A two-helix minibinder against the knotted domain of ketol-acid reductoisomerase

A phenylalanine on one of the target's helices marks the middle of this site, forming a greasy patch with two methionines, with leucines and several acidic side chains further along. The target is the C-terminal knotted domain of ketol-acid reductoisomerase (KARI) from Ignisphaera aggregans, and the binder has 71 residues. Every structure and outcome here is a computed prediction, untested at the bench.

Target sequence: TFKEETETDLFGEQVILVGGIMELIKASFETLVEEGYQPEVAYFETVNELKLIVDLIYEKGLTGMLRAVSDTAKYGGITVGKFIIDKSVRDKMKIVLERIRSGEFAREWIKEYERGMPTVFKELSELEGSTIETVGRKLREMMFRG

Starting binder: GMSPLARVIQEYKRRKRPFIRILLDLLRQRRASPDGSDEALDLDRQYQYWLRRYVAFARRMYRRWDAIRAQ

Predicted starting complex, target first:
Amino acid sequence: TFKEETETDLFGEQVILVGGIMELIKASFETLVEEGYQPEVAYFETVNELKLIVDLIYEKGLTGMLRAVSDTAKYGGITVGKFIIDKSVRDKMKIVLERIRSGEFAREWIKEYERGMPTVFKELSELEGSTIETVGRKLREMMFRG
Amino acid sequence: GMSPLARVIQEYKRRKRPFIRILLDLLRQRRASPDGSDEALDLDRQYQYWLRRYVAFARRMYRRWDAIRAQ
């Protein structure tokens, strides 16, 4: 139905396609930089190579992606992934879906929009000046110059 | 054997290791050097050189990856 289409679209973008992936990328990058690794190394290891994994998932599914990576990556990915994305994350996803279904998110968004989108602009401003984006712009220029 | 895409991603992950090792070794040396010294300036130049080499390697591997996907 029209309602279900809206619910699934909002859910997907909030928990994975925009929100979830962005926060996982940021957390991964920031952890390596805080631990003393060069930002460019951190960026390649946690951001740039994600393209290869997504391409594999798109063409061959999760099983195909898993078969394509090394045995060390299979084991580490499976065990660490379940540790990070555990039951508490699933419980939060159910709460997100309930907020969408009830209209709570929509009312919150209307208030945000009417106030001139201060949350969105603050995040964009902070992100634009952040290390991950400064490094990312440099590396994208290097990757696509040629 | 492995599929073409599996061969490329595993080759990329293997061959990038020397680049990453060089970059991390330069970080260790830079931390041991006084700010503004001739040694620090030279290490910064070396870091930029090897970073450019790594990016060029990655770009070639990503292009090979995309070419396989297109076939």

The binder's first helix offers Tyr12, Lys13 and Lys16 to the target's acidic Glu45 and Glu49, then runs toward the target loop from Gly36 to Gln38. Its second helix sets Tyr54, Val55 and Ala58 against that phenylalanine, target Phe44, and continues to target Asp55 and Glu59. Each step makes one or more swaps in the reference, the best design so far, and is judged against it.

Step 1. Q10H+Y62F makes the starting design far less likely to bind, by the model. Binder Gln10, on the first helix, hydrogen-bonds to the backbone of target Ala68 and Val69, while binder Tyr62, on the second, bonds to target Asn48 and the backbone of Glu49. The variant cannot be placed reliably, so its contacts are unknown and the blame cannot be divided.

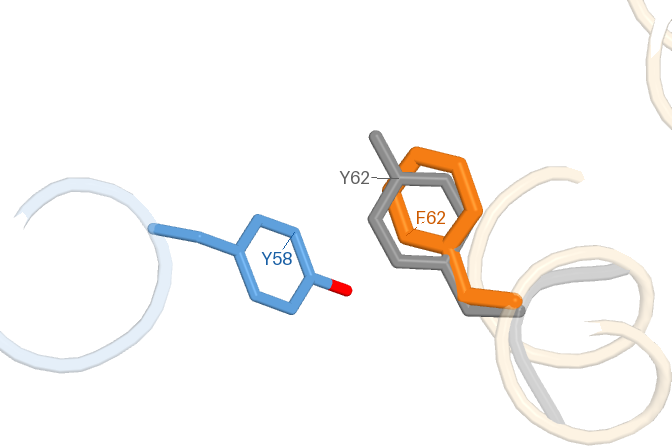
Y62F with the old binder overlaid on the new pose, showing the old side chain in gray, the new one in orange and target Tyr58 in blue. The close-ups each come from a single predicted structure, whose polar contacts are dashed; the text goes by what most predictions agree on, which may be fewer bonds.

Step 2. With I9L+Q10H+Y62F, the model finds binding less likely. Binder position 9 trades target Leu52 for Val69. Binder His10 keeps only one of the glutamine's two backbone bonds, to target Ala68, and leans on Ser70. Binder Phe62 lies against target Asn48, Lys51 and Leu52, but has no hydroxyl to bond with.

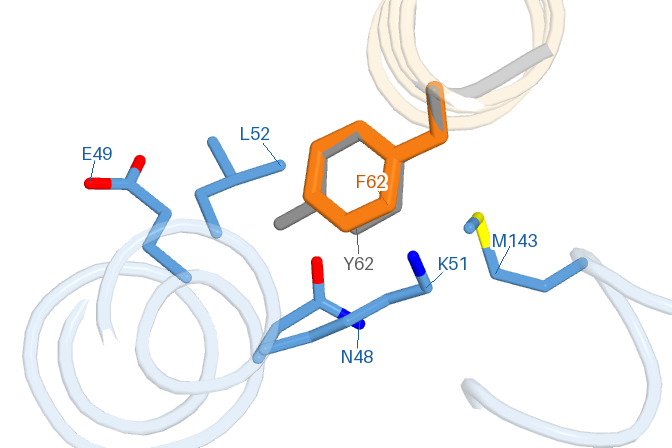
Y62F among target Asn48, Glu49, Lys51, Leu52 and Met143.

Step 3. K16L+L27Y+Y62F lowers the predicted likelihood of binding. Leucine at binder position 16 gives up the salt bridges to target Glu45 and Glu49 and hardly reaches either. Binder Tyr27 adds target Pro39 to its contact with Gln38, and binder Phe62 packs without hydrogen bonds. Removing a positive charge from an acidic patch is a plausible cost, though it is not tested alone.

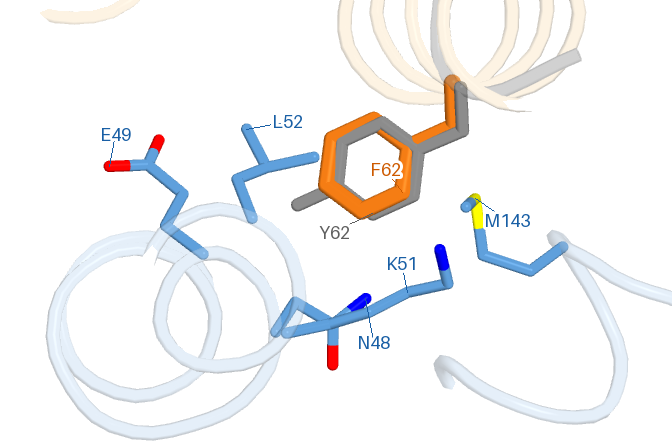
The Y62F swap beside target Asn48, Glu49 and Leu52.

Step 4. Y62F alone is probably less likely to bind, by the model. The ring stays against target Glu49, Lys51 and Leu52, but loses the tyrosine's hydrogen bonds and its touch on target Met143. Since step 1 differs only by Q10H and fares much worse, the histidine looks harmful.

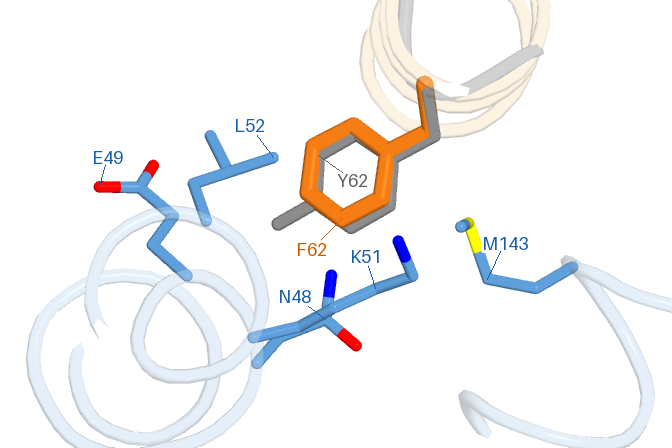
Y62F with target Asn48, Glu49, Lys51, Leu52 and Met143 drawn.

Step 5. After D66Q, predicted binding is far less likely. Binder Asp66, late in the second helix, forms a salt bridge with target Lys51 while sitting close to the like charge of target Asp55. A neutral amide would remove both attraction and repulsion. No dependable pose emerges, so it is only an inference that the attraction matters more.

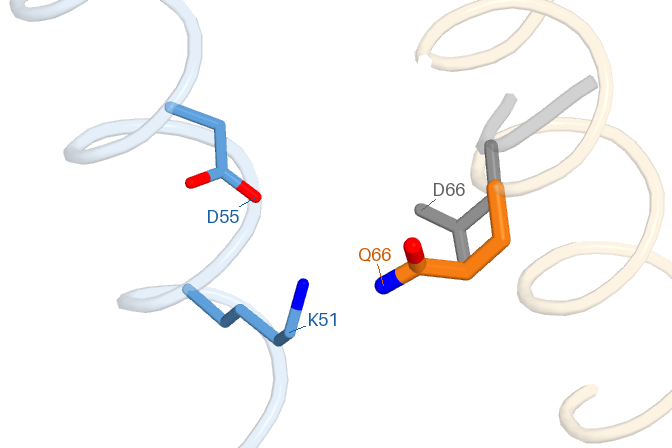
D66Q near target Lys51 and Asp55.

Step 6. I9L+Y62F is about as likely to bind as the reference, by the model, and the starting design stays in place. Binder Leu9 again contacts target Val69 where isoleucine meets Leu52, and binder Phe62 rests on target Glu49, Lys51, Leu52 and Met143. Set beside step 4, this suggests that the differently branched leucine offsets whatever the missing hydroxyl costs.

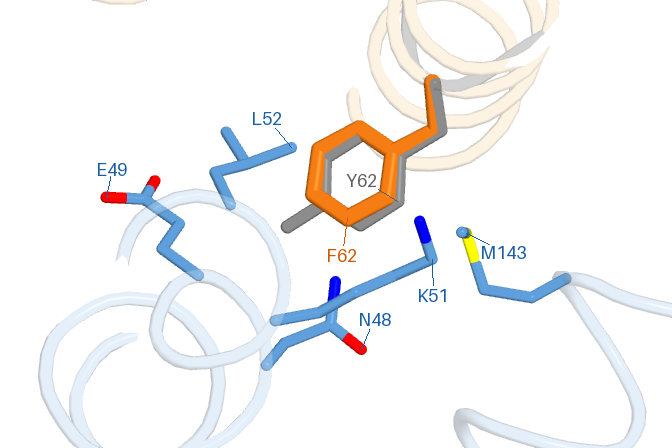
A close view of Y62F and target Glu49, Lys51, Leu52 and Met143.

Step 7. The model rates A6E+Y54F+Y62Q far less likely to bind. Binder Glu6 still touches target Ala68, and binder Phe54 still meets target Phe44. The visible change is at binder Gln62, which keeps target Lys51 and Met143 but loses Leu52 and the hydrogen bonds. An aromatic ring may be needed to cover that leucine, although the other swaps could contribute.

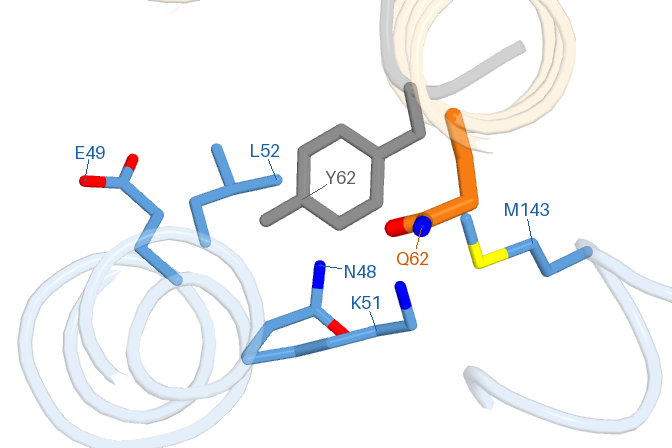
Y62Q among target Asn48, Glu49, Lys51, Leu52 and Met143.

Step 8. I9L+L24N+Y62F comes out slightly more likely to bind in the model, and all three swaps enter the reference. Only L24N separates this from step 6. Where binder Leu24 leans on target Tyr37, the asparagine hydrogen-bonds to the backbone of target Gln38. Loops often leave backbone groups free for a small amide, which may explain the gain, even though binder Leu23 loses its own bond to that glutamine.

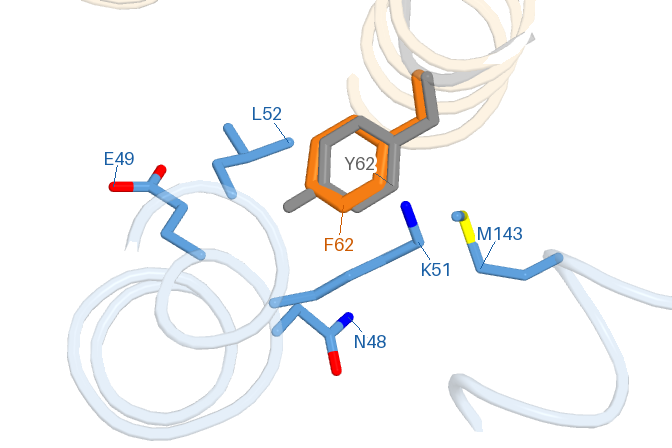
Y62F shown against target Asn48, Glu49 and Leu52.

Step 9. V55F leaves the design less likely to bind, by the model. Binder Val55 fits among target Phe44, Met142 and Met143. The phenylalanine reaches target Glu40 and Leu139 but lets go of Met143, and two packing contacts on the binder's first helix disappear. The ring may be too bulky to let both helices sit as before.

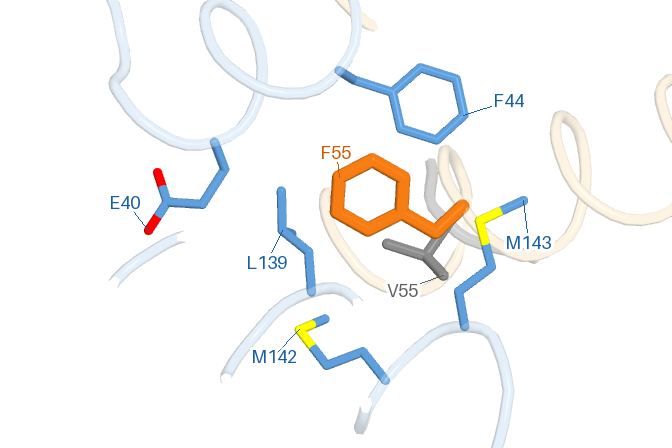
V55F with target Glu40, Phe44, Leu139, Met142 and Met143.

Step 10. R52A makes no real difference to the predicted likelihood of binding, and is not kept. Binder Arg52, on the second helix, only grazes target Met142, as does the alanine, so little direct contact is at stake.

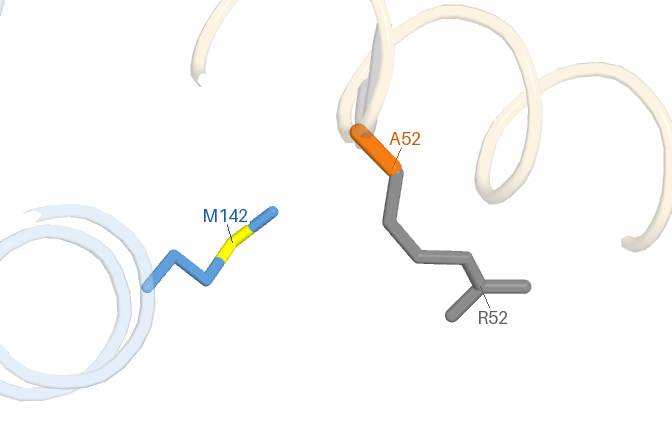
R52A beside target Met142.

Step 11. With W65R, binding becomes far less likely in the model. Binder Trp65 spreads over target Leu52, Asp55 and Leu56 and hydrogen-bonds to the aspartate. Arginine could in principle pair with that acid, but the variant finds no trustworthy pose. The broad indole covering two leucines is presumably what it cannot replace.

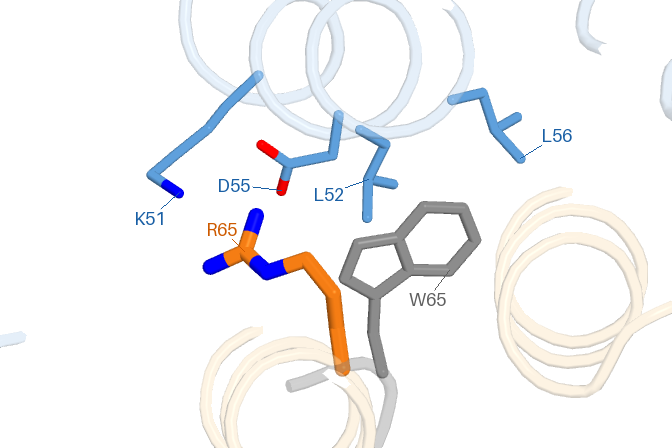
W65R near target Lys51, Leu52, Asp55 and Leu56.

Step 12. I20T makes the design more likely to bind, by the model, and joins the reference. Both side chains touch target Val41 from the binder's first helix. Around them, binder Leu23 regains its backbone bond to target Gln38, binder Tyr47 returns to packing against target Glu40, and binder Tyr54 reaches target Val41. The smaller threonine may let its neighbours settle closer.

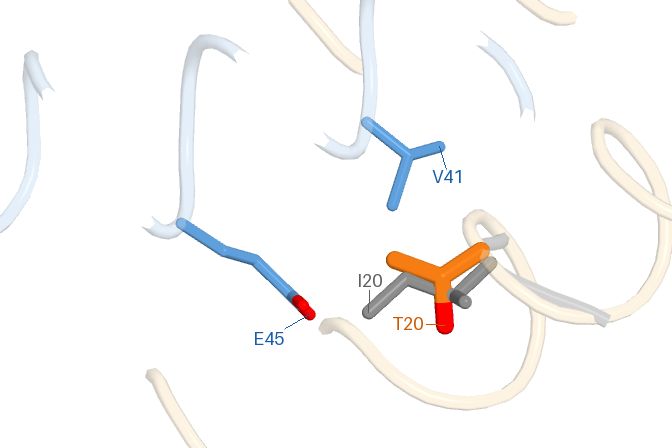
I20T beside target Val41 and Glu45.

Step 13. K16R+R59L is predicted to be far less likely to bind. Binder Arg16 preserves the salt bridges to target Glu45 and Glu49. Binder Leu59 still touches target Met143, but cannot make the arginine's hydrogen bond to the backbone of target Met142. That loss is the more obvious suspect, but the swaps are not separated, and binder Gln10 also loses its bond to target Ala68.

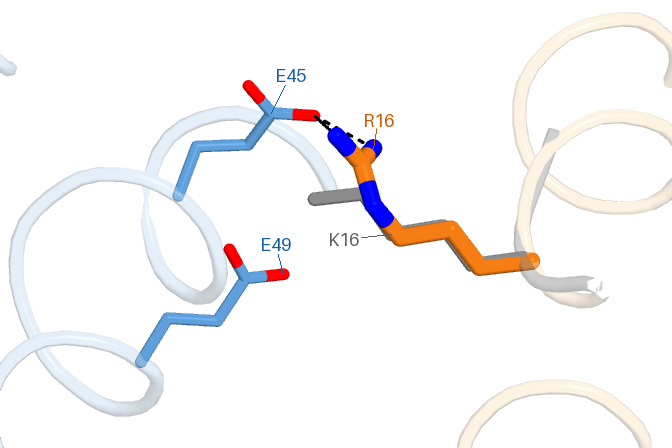
K16R facing target Glu45 and Glu49.

Step 14. T20A+L27G leaves modelled binding about as likely as before, and neither swap is retained. Alanine at binder position 20 still reaches target Val41, so the threonine hydroxyl seems dispensable. Binder Gly27 all but loses contact with target Gln38, which instead gains hydrogen bonds from binder Arg31 and Tyr47, perhaps an even trade.

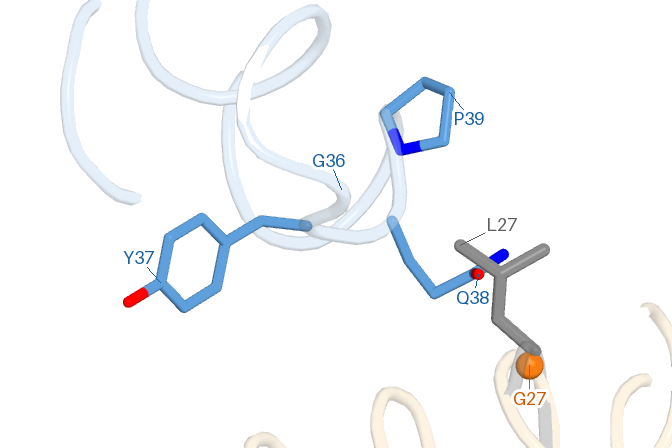
L27G along target Gly36, Tyr37, Gln38 and Pro39.

Step 15. For L27V+A40D+A58I, the model finds binding less likely. Binder Val27 keeps the contact with target Gln38, and binder position 40 has no lasting partner before or after. Binder Ile58 adds target Met143 to the alanine's contact with Phe44, while binder Gln10 and Leu23 lose contacts. This resembles the possible crowding in step 9, though no one swap can be blamed.

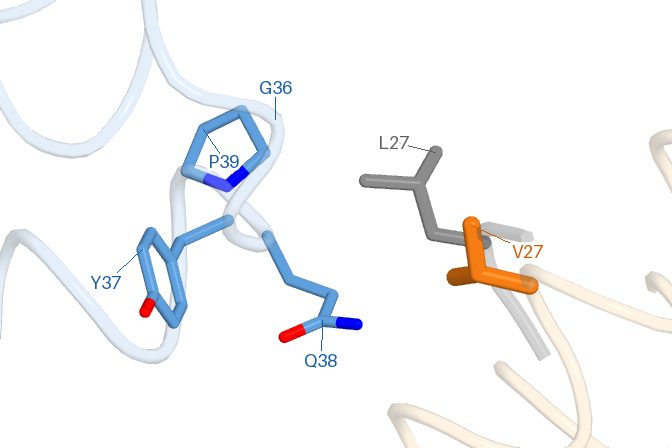
L27V next to target Gly36, Tyr37, Gln38 and Pro39.

Step 16. R52A, now in the reference carrying I20T, is probably less likely to bind, by the model. Again both side chains merely brush target Met142. The contacts do not explain the difference from step 10.

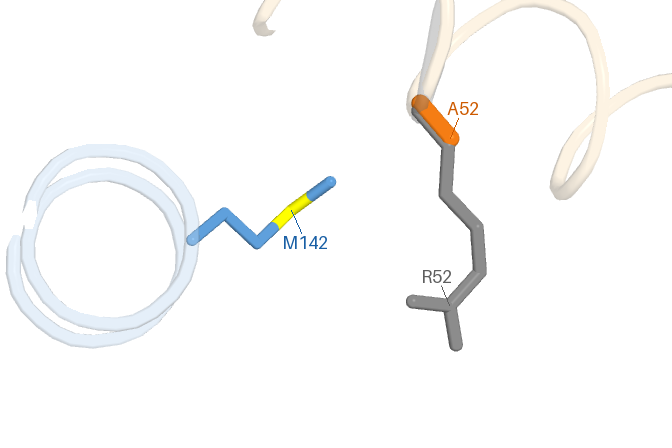
The R52A swap with target Met142 drawn.

Step 17. L5H+R69H reduces the computed likelihood of binding. Binder His5 keeps the leucine's contact with target Leu56 and adds Lys60, but is a more polar partner for a greasy side chain. Binder His69 hydrogen-bonds to target Glu59, where arginine forms salt bridges with both Asp55 and Glu59. Histidine is mostly neutral, so lost charge pairing may be part of the cost.

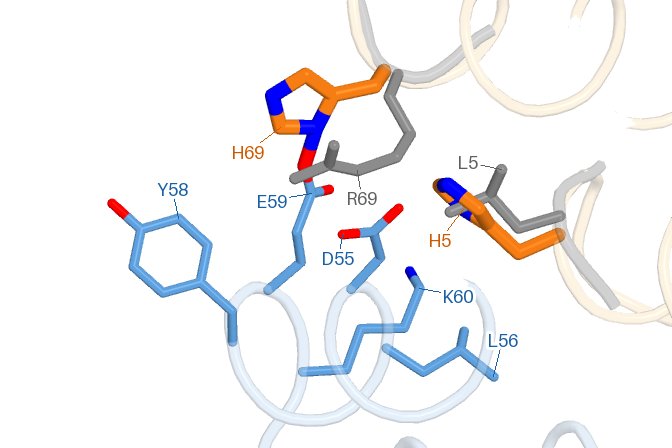
R69H and L5H near target Asp55, Leu56, Glu59 and Lys60.

Step 18. L27G+Q48E is slightly more likely to bind, by the model, and both swaps pass into the reference. As binder Gly27 withdraws from target Gln38, binder Tyr47 bonds to that glutamine and binder Asn24 settles against target Tyr37. Binder Gln48 only skims target Lys138, and the glutamate has no steady partner. Extra room at the loop or a distant attraction to the lysine could help, but neither is isolated.

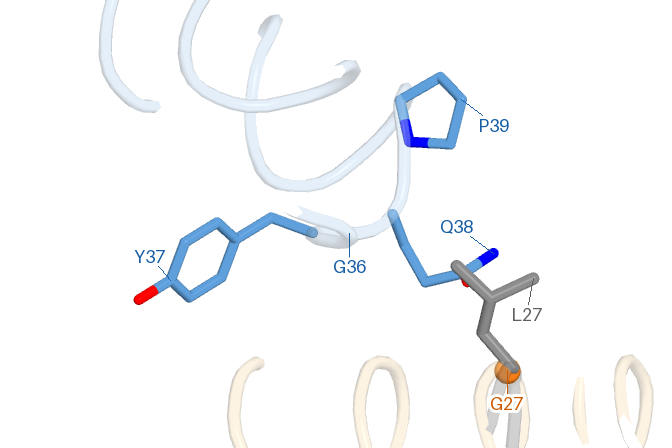
L27G beside target Gly36, Tyr37, Gln38 and Pro39.

Step 19. The model judges V55Y less likely to bind. Binder Tyr55 gains hydrogen bonds to the backbone of target Met142 and Met143, but gives up the valine's contact with target Phe44. Both aromatic swaps here lose one of the valine's three partners, which suggests that a compact side chain fits this patch better.

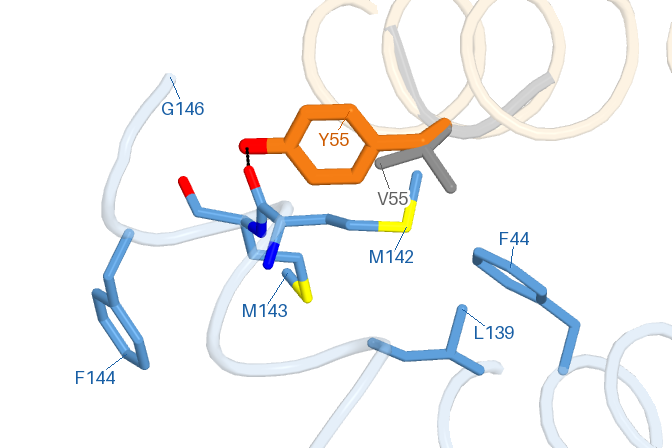
V55Y among target Phe44, Leu139, Met142 and Met143.

The best design overall is the reference from step 18, carrying I9L+I20T+L24N+L27G+Q48E+Y62F. By the model, it is far more likely to bind than the starting design, and its interface is predicted with confidence.

Final binder: GMSPLARVLQEYKRRKRPFTRILNDLGRQRRASPDGSDEALDLDRQYEYWLRRYVAFARRMFRRWDAIRAQ

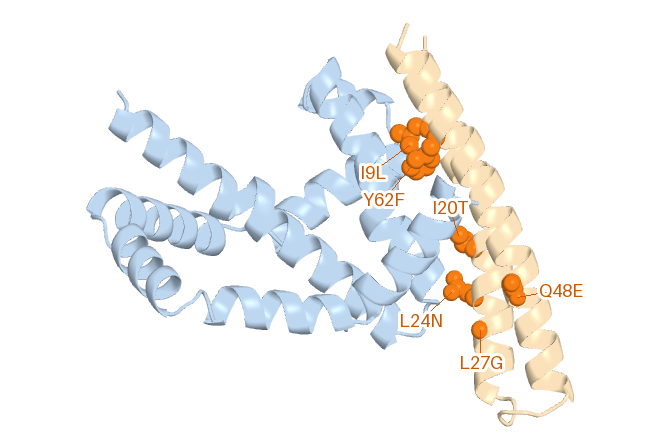
The whole final complex, with the target in pale blue, the binder in pale orange and side chains that differ from the start as orange spheres.

The predictions favor a binder that covers two hydrophobic patches. At target Phe44, Met142 and Met143, they prefer compact side chains, binder Val55 and Ala58, with binder Arg59 reaching the target backbone. Around target Leu52 and Leu56, they prefer binder Trp65, an aromatic ring at 62 and leucines at 5 and 9. Complementary charges border these patches: binder Lys13 and Lys16 at the target's Glu45 and Glu49 pair, binder Asp66 at target Lys51, and binder Arg69 at target Asp55 and Glu59.

Near target Val41 and the Gln38 loop, the favored binder residues are small or polar, with threonine at 20, asparagine at 24 and room for glycine at 27. At the target's Ala68 loop, binder position 10 does better as glutamine than as histidine. The clearest things to avoid in the binder are an aromatic ring at 55, arginine in place of Trp65 and a neutral amide in place of Asp66. Removing the positive charge at 16, 59 or 69 also looks unfavorable, though each is seen only alongside other swaps.